# A nanobody around a loop tyrosine

A tyrosine on a loop of the target, a LytR/AlgR family response regulator transcription factor from Paraclostridium, sat at the heart of this site. The starting nanobody surrounded it with residues from all three CDR loops and the framework.

Target sequence: MKIAICDDEKIYRDTVKSYIAKFSKSIDTSITIFEYDSGLKLLDDINDKDFDLIILDIVMDDIDGIETAKKIRFLDKEVCIVFLTNYSEYAIKGYGLNVYEYLLKESLNEEKLKKIILEVKKIKKLGL

Starting nanobody: QVQLVESGGGLVQAGGSLRLSCAASGRTSSIAAVGWFRQAPGKERDIVAAIVFSLGVTYYADSVKGRFTISRDNAKNTVYLQMNSLKPEDTAVYYCNAQDRFGWAKGEPNSWGQGTQVTVSS

Predicted structure:
């Protein structure tokens, strides 16, 4: 499973990686993590990496996470997108982008992230 | 499969009120967000209000802020649009739309209702 983490703040990328590392051995899934500090850098890799899951911050420099997600959907209708943000009021701007979930950084934990990854694995394996 | 049925439209005098209902059935647990949209004759379908279920965050178009309120009754699987201080410019067919959290995997990203007519006379 290929997971992209896109956030301009390293501390949040490291937090997500730490949660994944804690449960990755307990799930029967090989996880490869790709980190991006900008939406533009993520977009450069979209066609080449075939991501299964993108964890995307909304408030970022250059292009924000909403604009990034719009461009992703233009290129890939099937990748699972999860917004991870400090600012819930921006979540509504993702309406219509087929986002799996909107999460607050303050409420993210290992169990929530594990649940999302297992659901993505189930859906991708079924190909349905 | 999520089915949506709008109701509560009708003819009302300017300054009046209506409450629209969007009743959802089927796999309603997969709904991530609901939006109300409207389409006047010869116009595109425009968003009016929306609610994101996981966060409870609401959105209102500038033309309806302070007059319209979106709300949700989880027990009834129904989203409401309370429309107060109605104006002739609010005349349109109103549609609800549901964003399915699994729509990215099924190729069916959202569901639409059949619409309900709202007519505001001067």
């Amino acid at each position: 499973m290929k997971i992209a983490i896109c956030d301009d703040e390293k501390i949040y990328r490291d937090t997500v990686k730490s949660y994944i590392a804690k449960f990755s051995k307990s799930i029967d899934t090989s996880i490869t993590i790709f980190e991006y500090d900008s939406g533009l850098k993520l977009l450069d890799d979209i066609n080449d990496k075939d991501f299964d899951l993108i964890i995307l911050d909304i408030v970022m420099d250059d292009i924000d996470g909403i604009e990034t997600a719009k461009k992703i959907r233009f290129l890939d209708k099937e990748v699972c997108i999860v917004f991870l943000t400090n600012y819930s009021e921006y979540a509504i701007k993702g309406y219509g982008l087929n986002v799996y979930e909107y999460l607050l950084k303050e409420s993210l934990n290992e169990e929530k992230l594990k649940k999302i990854i297992l659901e993505v694995k189930k859906i991708k394996k079924l190909g349905l | 499969q999520v089915q949506l049925v709008e109701s509560g439209g009708g003819l009302v005098q300017a300054g009046g009120s209506l409450r629209l209902s969007c009743a959802a059935s089927g796999r309603t647990s997969s709904i991530a967000a609901v939006g109300w949209f409207r389409q006047a004759p010869g116009k595109e379908r425009d968003i009016v209000a929306a609610i994101v279920f996981s966060l409870g965050v609401t959105y209102y178009a500038d033309s309806v802020k302070g007059r319209f309120t979106i709300s949700r009754d989880n027990a009834k699987n129904t989203v409401y649009l309370q429309m107060n201080s109605l104006k002739p410019e609010d005349t349109a067919v109103y549609y609800c739309n549901a964003q399915d959290r699994f729509g990215w995997a099924k190729g069916e990203p959202n569901s639409w209702g059949q619409g309900t007519q709202v007519t505001v006379s001067s």

Every structure and outcome here was computed, and none was measured. Numbering runs sequentially along each chain, without an antibody scheme. Each variant was built from the incumbent, the best design so far, and compared with it.

## Target E101 and the Y95 loop

The first variant was G35N/S54G/R101H. In CDR1, the backbone of G35 hydrogen-bonded to that tyrosine, target Y95. S54 in CDR2 hydrogen-bonded to target E101, while R101 in CDR3 formed a salt bridge with the same glutamate and lay against target Y100. Predicted binding was greatly reduced. No reliable pose emerged, and the three mutations could not be judged separately.

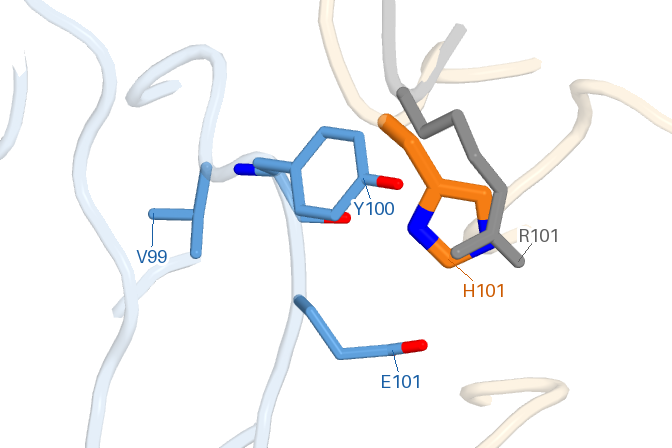
Binder R101H overlaid on the incumbent's pose near target Y100 and E101, with the old side chain gray, the new one orange and target residues blue. Only one of the repeated predictions is pictured each time, with dashes for its possible hydrogen bonds; some don't hold up in repeat predictions, and the text doesn't count them.

In I51F/V57L/Q99W, CDR2's I51 had no lasting contact, V57 touched target S88, and CDR3's Q99 rested on target Y95 and G96, hydrogen-bonding to the latter's backbone. The variant underperformed in silico. F51 stayed uninvolved, L57 only grazed the target, and W99 bonded to the backbone of target V99 instead. Binder V52 and L55 lost contacts, so the added bulk may have unseated CDR2.

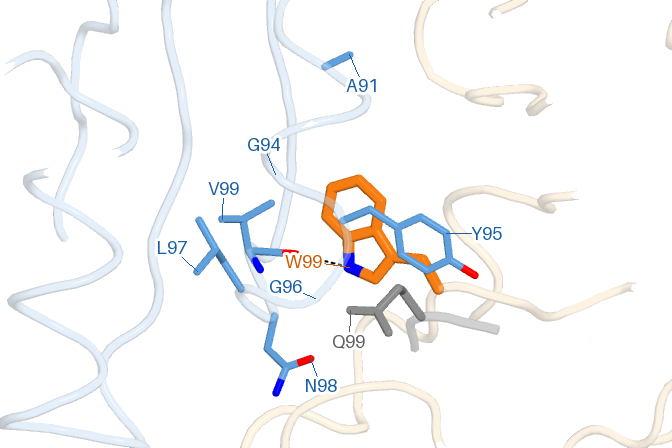
Binder Q99W beside target Y95, G96 and V99.

R101K exchanged the arginine facing target Y100 and E101 for another positive residue. Predicted binding was essentially unchanged, and arginine stayed. Lysine preserved both packing and salt bridge, which apparently sufficed even though binder S54 lost its hydrogen bond.

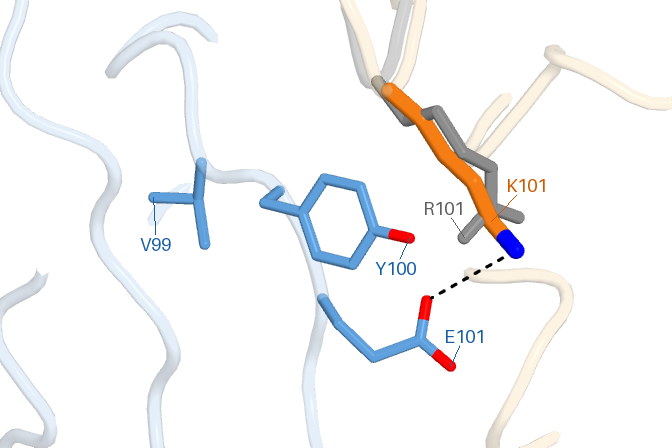
Binder R101K near target Y100 and E101.

Q99I replaced the glutamine lying along target Y95 and G96. The modelled interaction got much weaker, with no trustworthy pose. Unlike glutamine or tryptophan, isoleucine has no side-chain donor for the target backbone, which may explain the loss.

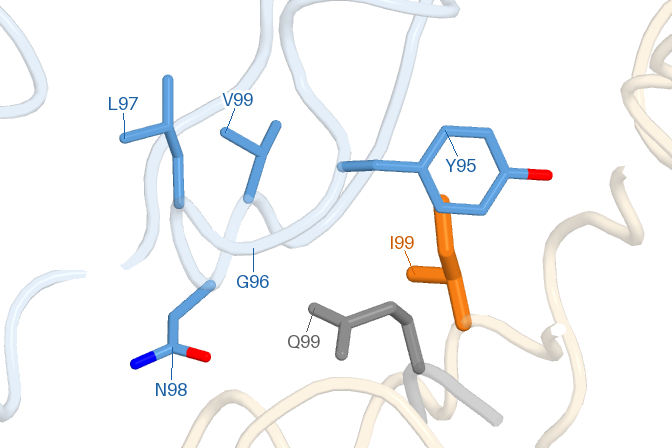
Binder Q99I along the target loop from Y95 to V99.

## The I92 helix and target N98

V52I/D100A/G103I altered a CDR2 valine touching target I92 and Y102, plus two CDR3 residues without steady contacts. Together they were expected to enhance affinity, and this became the incumbent. I52 additionally reached target A91, while I103 leaned on target N98, which also gained hydrogen bonds from binder N110 and the A100 backbone. Binder R101 added hydrogen bonds to the backbone of target Y100. Despite a few lost contacts elsewhere, closer CDR3 pairing and fuller helix packing probably helped, though no single mutation could be credited.

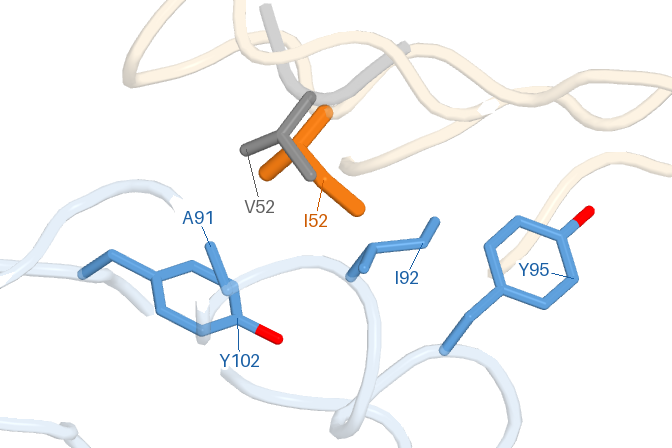
Binder V52I among target A91, I92 and Y102.

V34Y enlarged a CDR1 residue that only brushed target Y95. This variant underperformed badly in silico. The tyrosine made no more contact than valine had, and binder I52 lost target I92. This position usually points into the nanobody core, so the ring may have distorted the binding surface from behind.

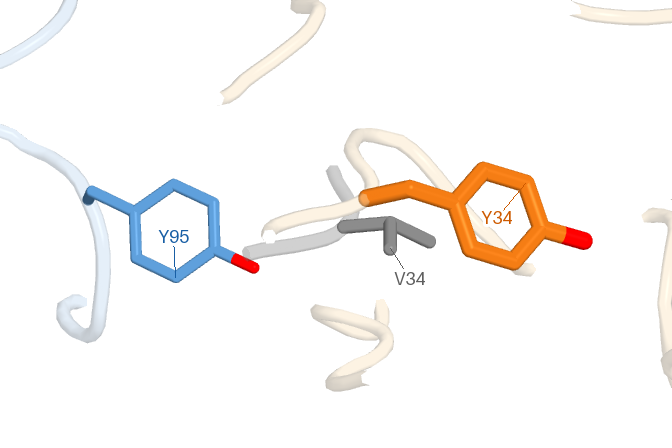
Binder V34Y near target Y95.

## The target's C-terminal end and central sheet

W104H changed a CDR3 tryptophan that by then merely skimmed target G127. Predicted binding was improved, and histidine was carried forward. It made only glancing contact with target E78 and I123, leaving the gain unexplained.

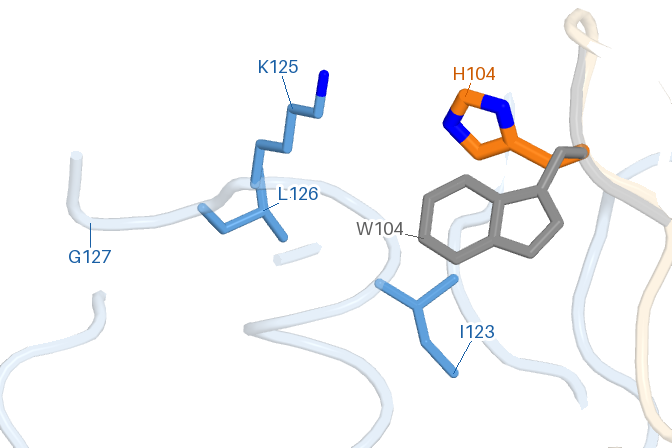
Binder W104H near target I123 and G127.

G35N/I52Y/L55F enlarged the glycine bonded to target Y95, the isoleucine against target A91, I92 and Y102, and the CDR2 leucine against target S88, Y102 and L104. The combination was expected to reduce affinity sharply. No dependable pose remained, and crowding was a plausible but unconfirmed cause.

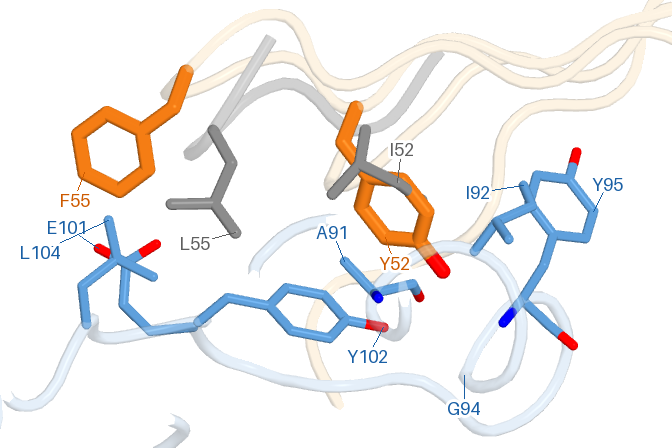
Binder I52Y/L55F overlaid on the incumbent's pose near target I92, Y102 and L104.

F102Y added a hydroxyl to the CDR3 ring resting on target Y100 and I123. The modelled interaction stayed about level, so phenylalanine remained. Both contacts survived, suggesting that the ring did the work and the hydroxyl added little.

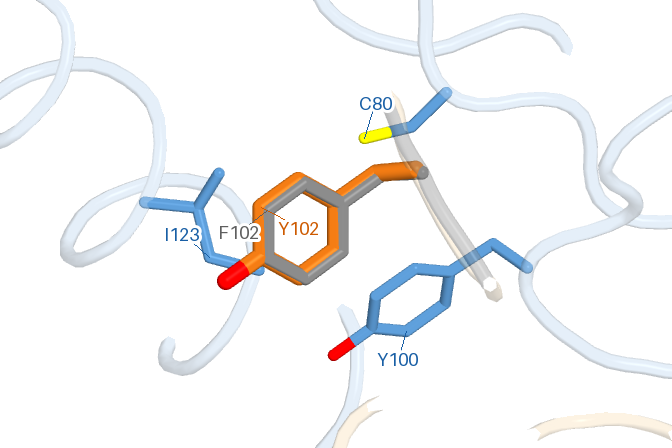
Binder F102Y beside target C80, Y100 and I123.

L55Y/Y59R/R101G changed the leucine against target S88, Y102 and L104, the CDR2 tyrosine on target I92, and the arginine then bridging target E101 and E119. Predicted binding was steeply reduced, and the complex could not be placed with confidence. Glycine cannot form salt bridges, but either CDR2 mutation might also have contributed.

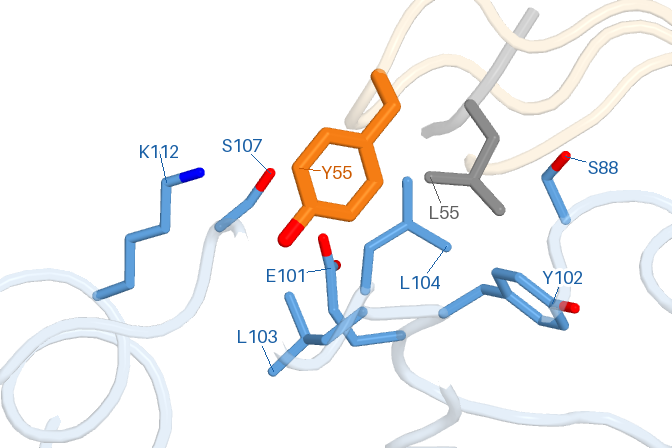
Binder L55Y near target S88, Y102 and L104.

R101I changed only that arginine, which also packed and hydrogen-bonded against target Y100. The modelled interaction got far weaker, again without a credible pose. Since lysine had been tolerated, the likely requirement was a long, positive side chain able to reach target E101.

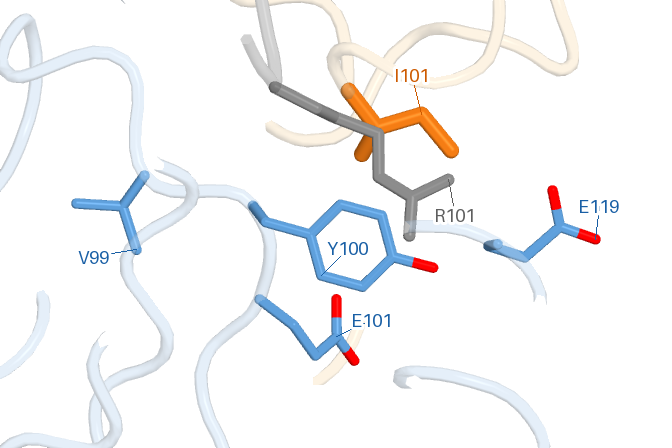
Binder R101I near target Y100, E101 and E119.

## Around target N98 and I92

A100P replaced the CDR3 alanine whose backbone bonded to target N98. Predicted binding was reduced. Proline kept that bond and added packing, but binder N110 lost its own bond to the asparagine. The rigid ring may have constrained the loop unfavorably, although the contacts did not settle this.

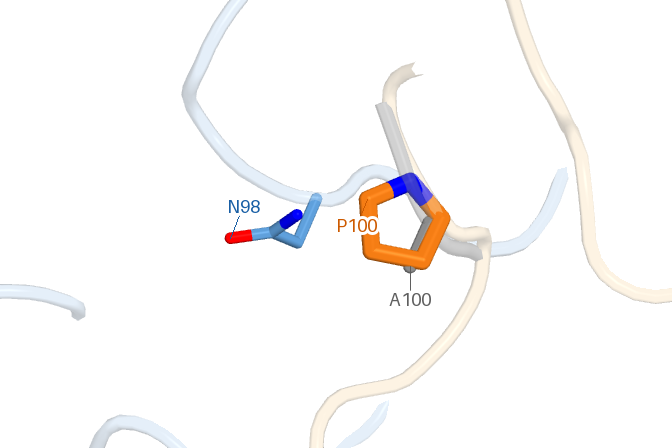
Binder A100P beside target N98.

Y59F removed the hydroxyl from the CDR2 ring lying on target I92. The variant performed about equally in silico and was not adopted. Phenylalanine covered the same isoleucine, consistent with a mainly hydrophobic contact.

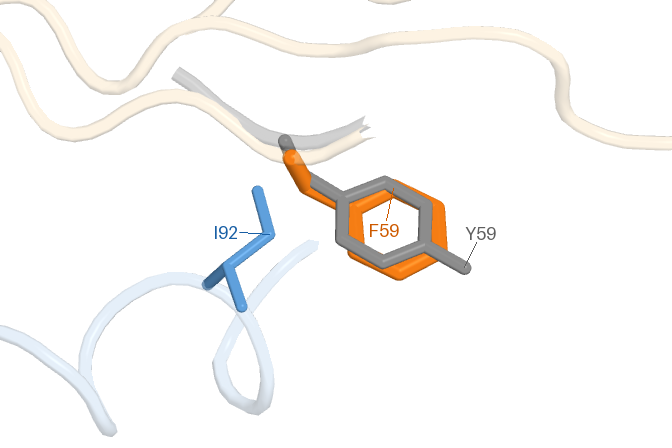
Binder Y59F beside target I92.

N110E put a negative charge where CDR3 hydrogen-bonded to target N98. It outperformed the incumbent in silico and took its place. The glutamate had no persistent target contact, but the backbone of binder P109 now bonded to target N98, while binder Q99 lost its packing on target G96. The benefit was probably indirect, perhaps a shift in the loop.

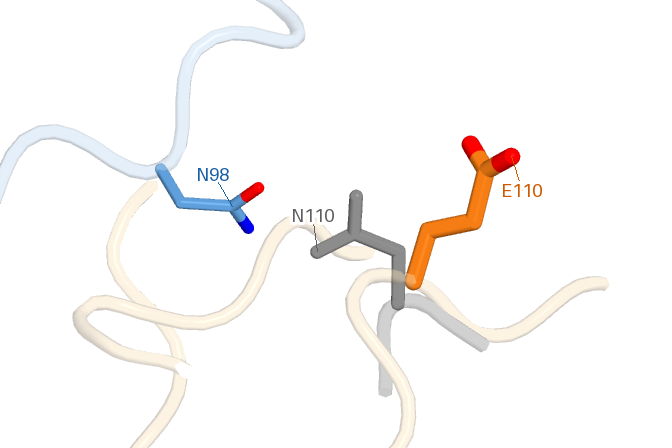
Binder N110E near target N98.

## The strand at target E101

In L55I/R101N/H104M, the leucine had touched target S88 and Y102, the arginine target Y100 and E101, and the histidine, by this point, target G127 and L128. Predicted binding was greatly reduced. I55 kept only target Y102, N101 kept only packing on target Y100, and M104 found no steady partner. Binder S54, A100 and P109 also lost hydrogen bonds. Losing the salt bridge plausibly contributed, though this variant did not isolate it.

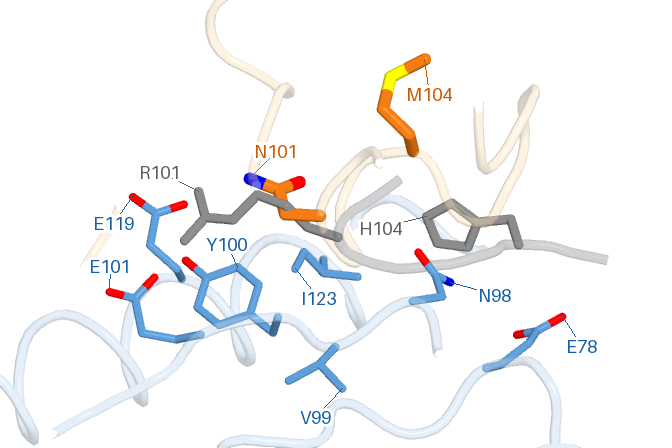
Binder R101N/H104M near target E78, Y100, E101 and I123.

## The whole interface

The best design carried V52I/D100A/G103I/W104H/N110E and far outperformed the starting nanobody in silico, with a confidently predicted interface.

Its sequence: QVQLVESGGGLVQAGGSLRLSCAASGRTSSIAAVGWFRQAPGKERDIVAAIIFSLGVTYYADSVKGRFTISRDNAKNTVYLQMNSLKPEDTAVYYCNAQARFIHAKGEPESWGQGTQVTVSS

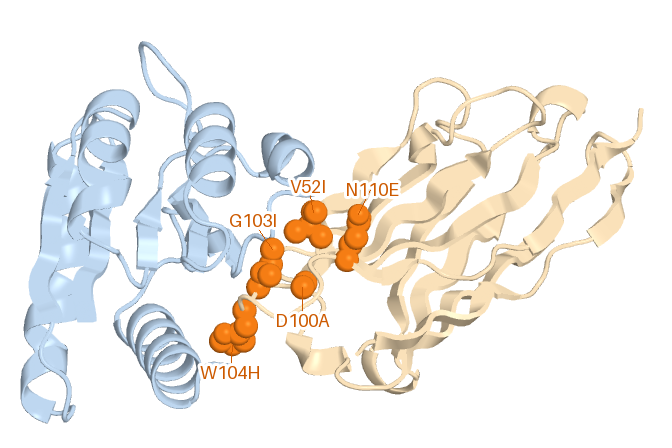
The final complex, with the target pale blue, the binder pale orange and side chains that differ from the start as orange spheres.

The predictions favored enclosing target Y95 with binder A33, G35, F37, A50 and N97, with a glutamine at 99 bonding to the neighboring target backbone. Over target S88, I92 and Y102, they favored medium-sized aliphatic residues at binder 52, 55 and 57, and accepted either tyrosine or phenylalanine at 59.

In CDR3, they favored a long cation at 101 facing target E101, an aromatic ring at 102 on target Y100 and I123, and A100, I103 and P109 gathered around target N98. Histidine at binder 104 and glutamate at 110 helped for less certain reasons. The predictions argued against isoleucine at binder 99 or 101, tyrosine at 34 and proline at 100. Asparagine at 35 and aromatic rings at 52 or 55 also looked unfavorable, but were tried only alongside other mutations.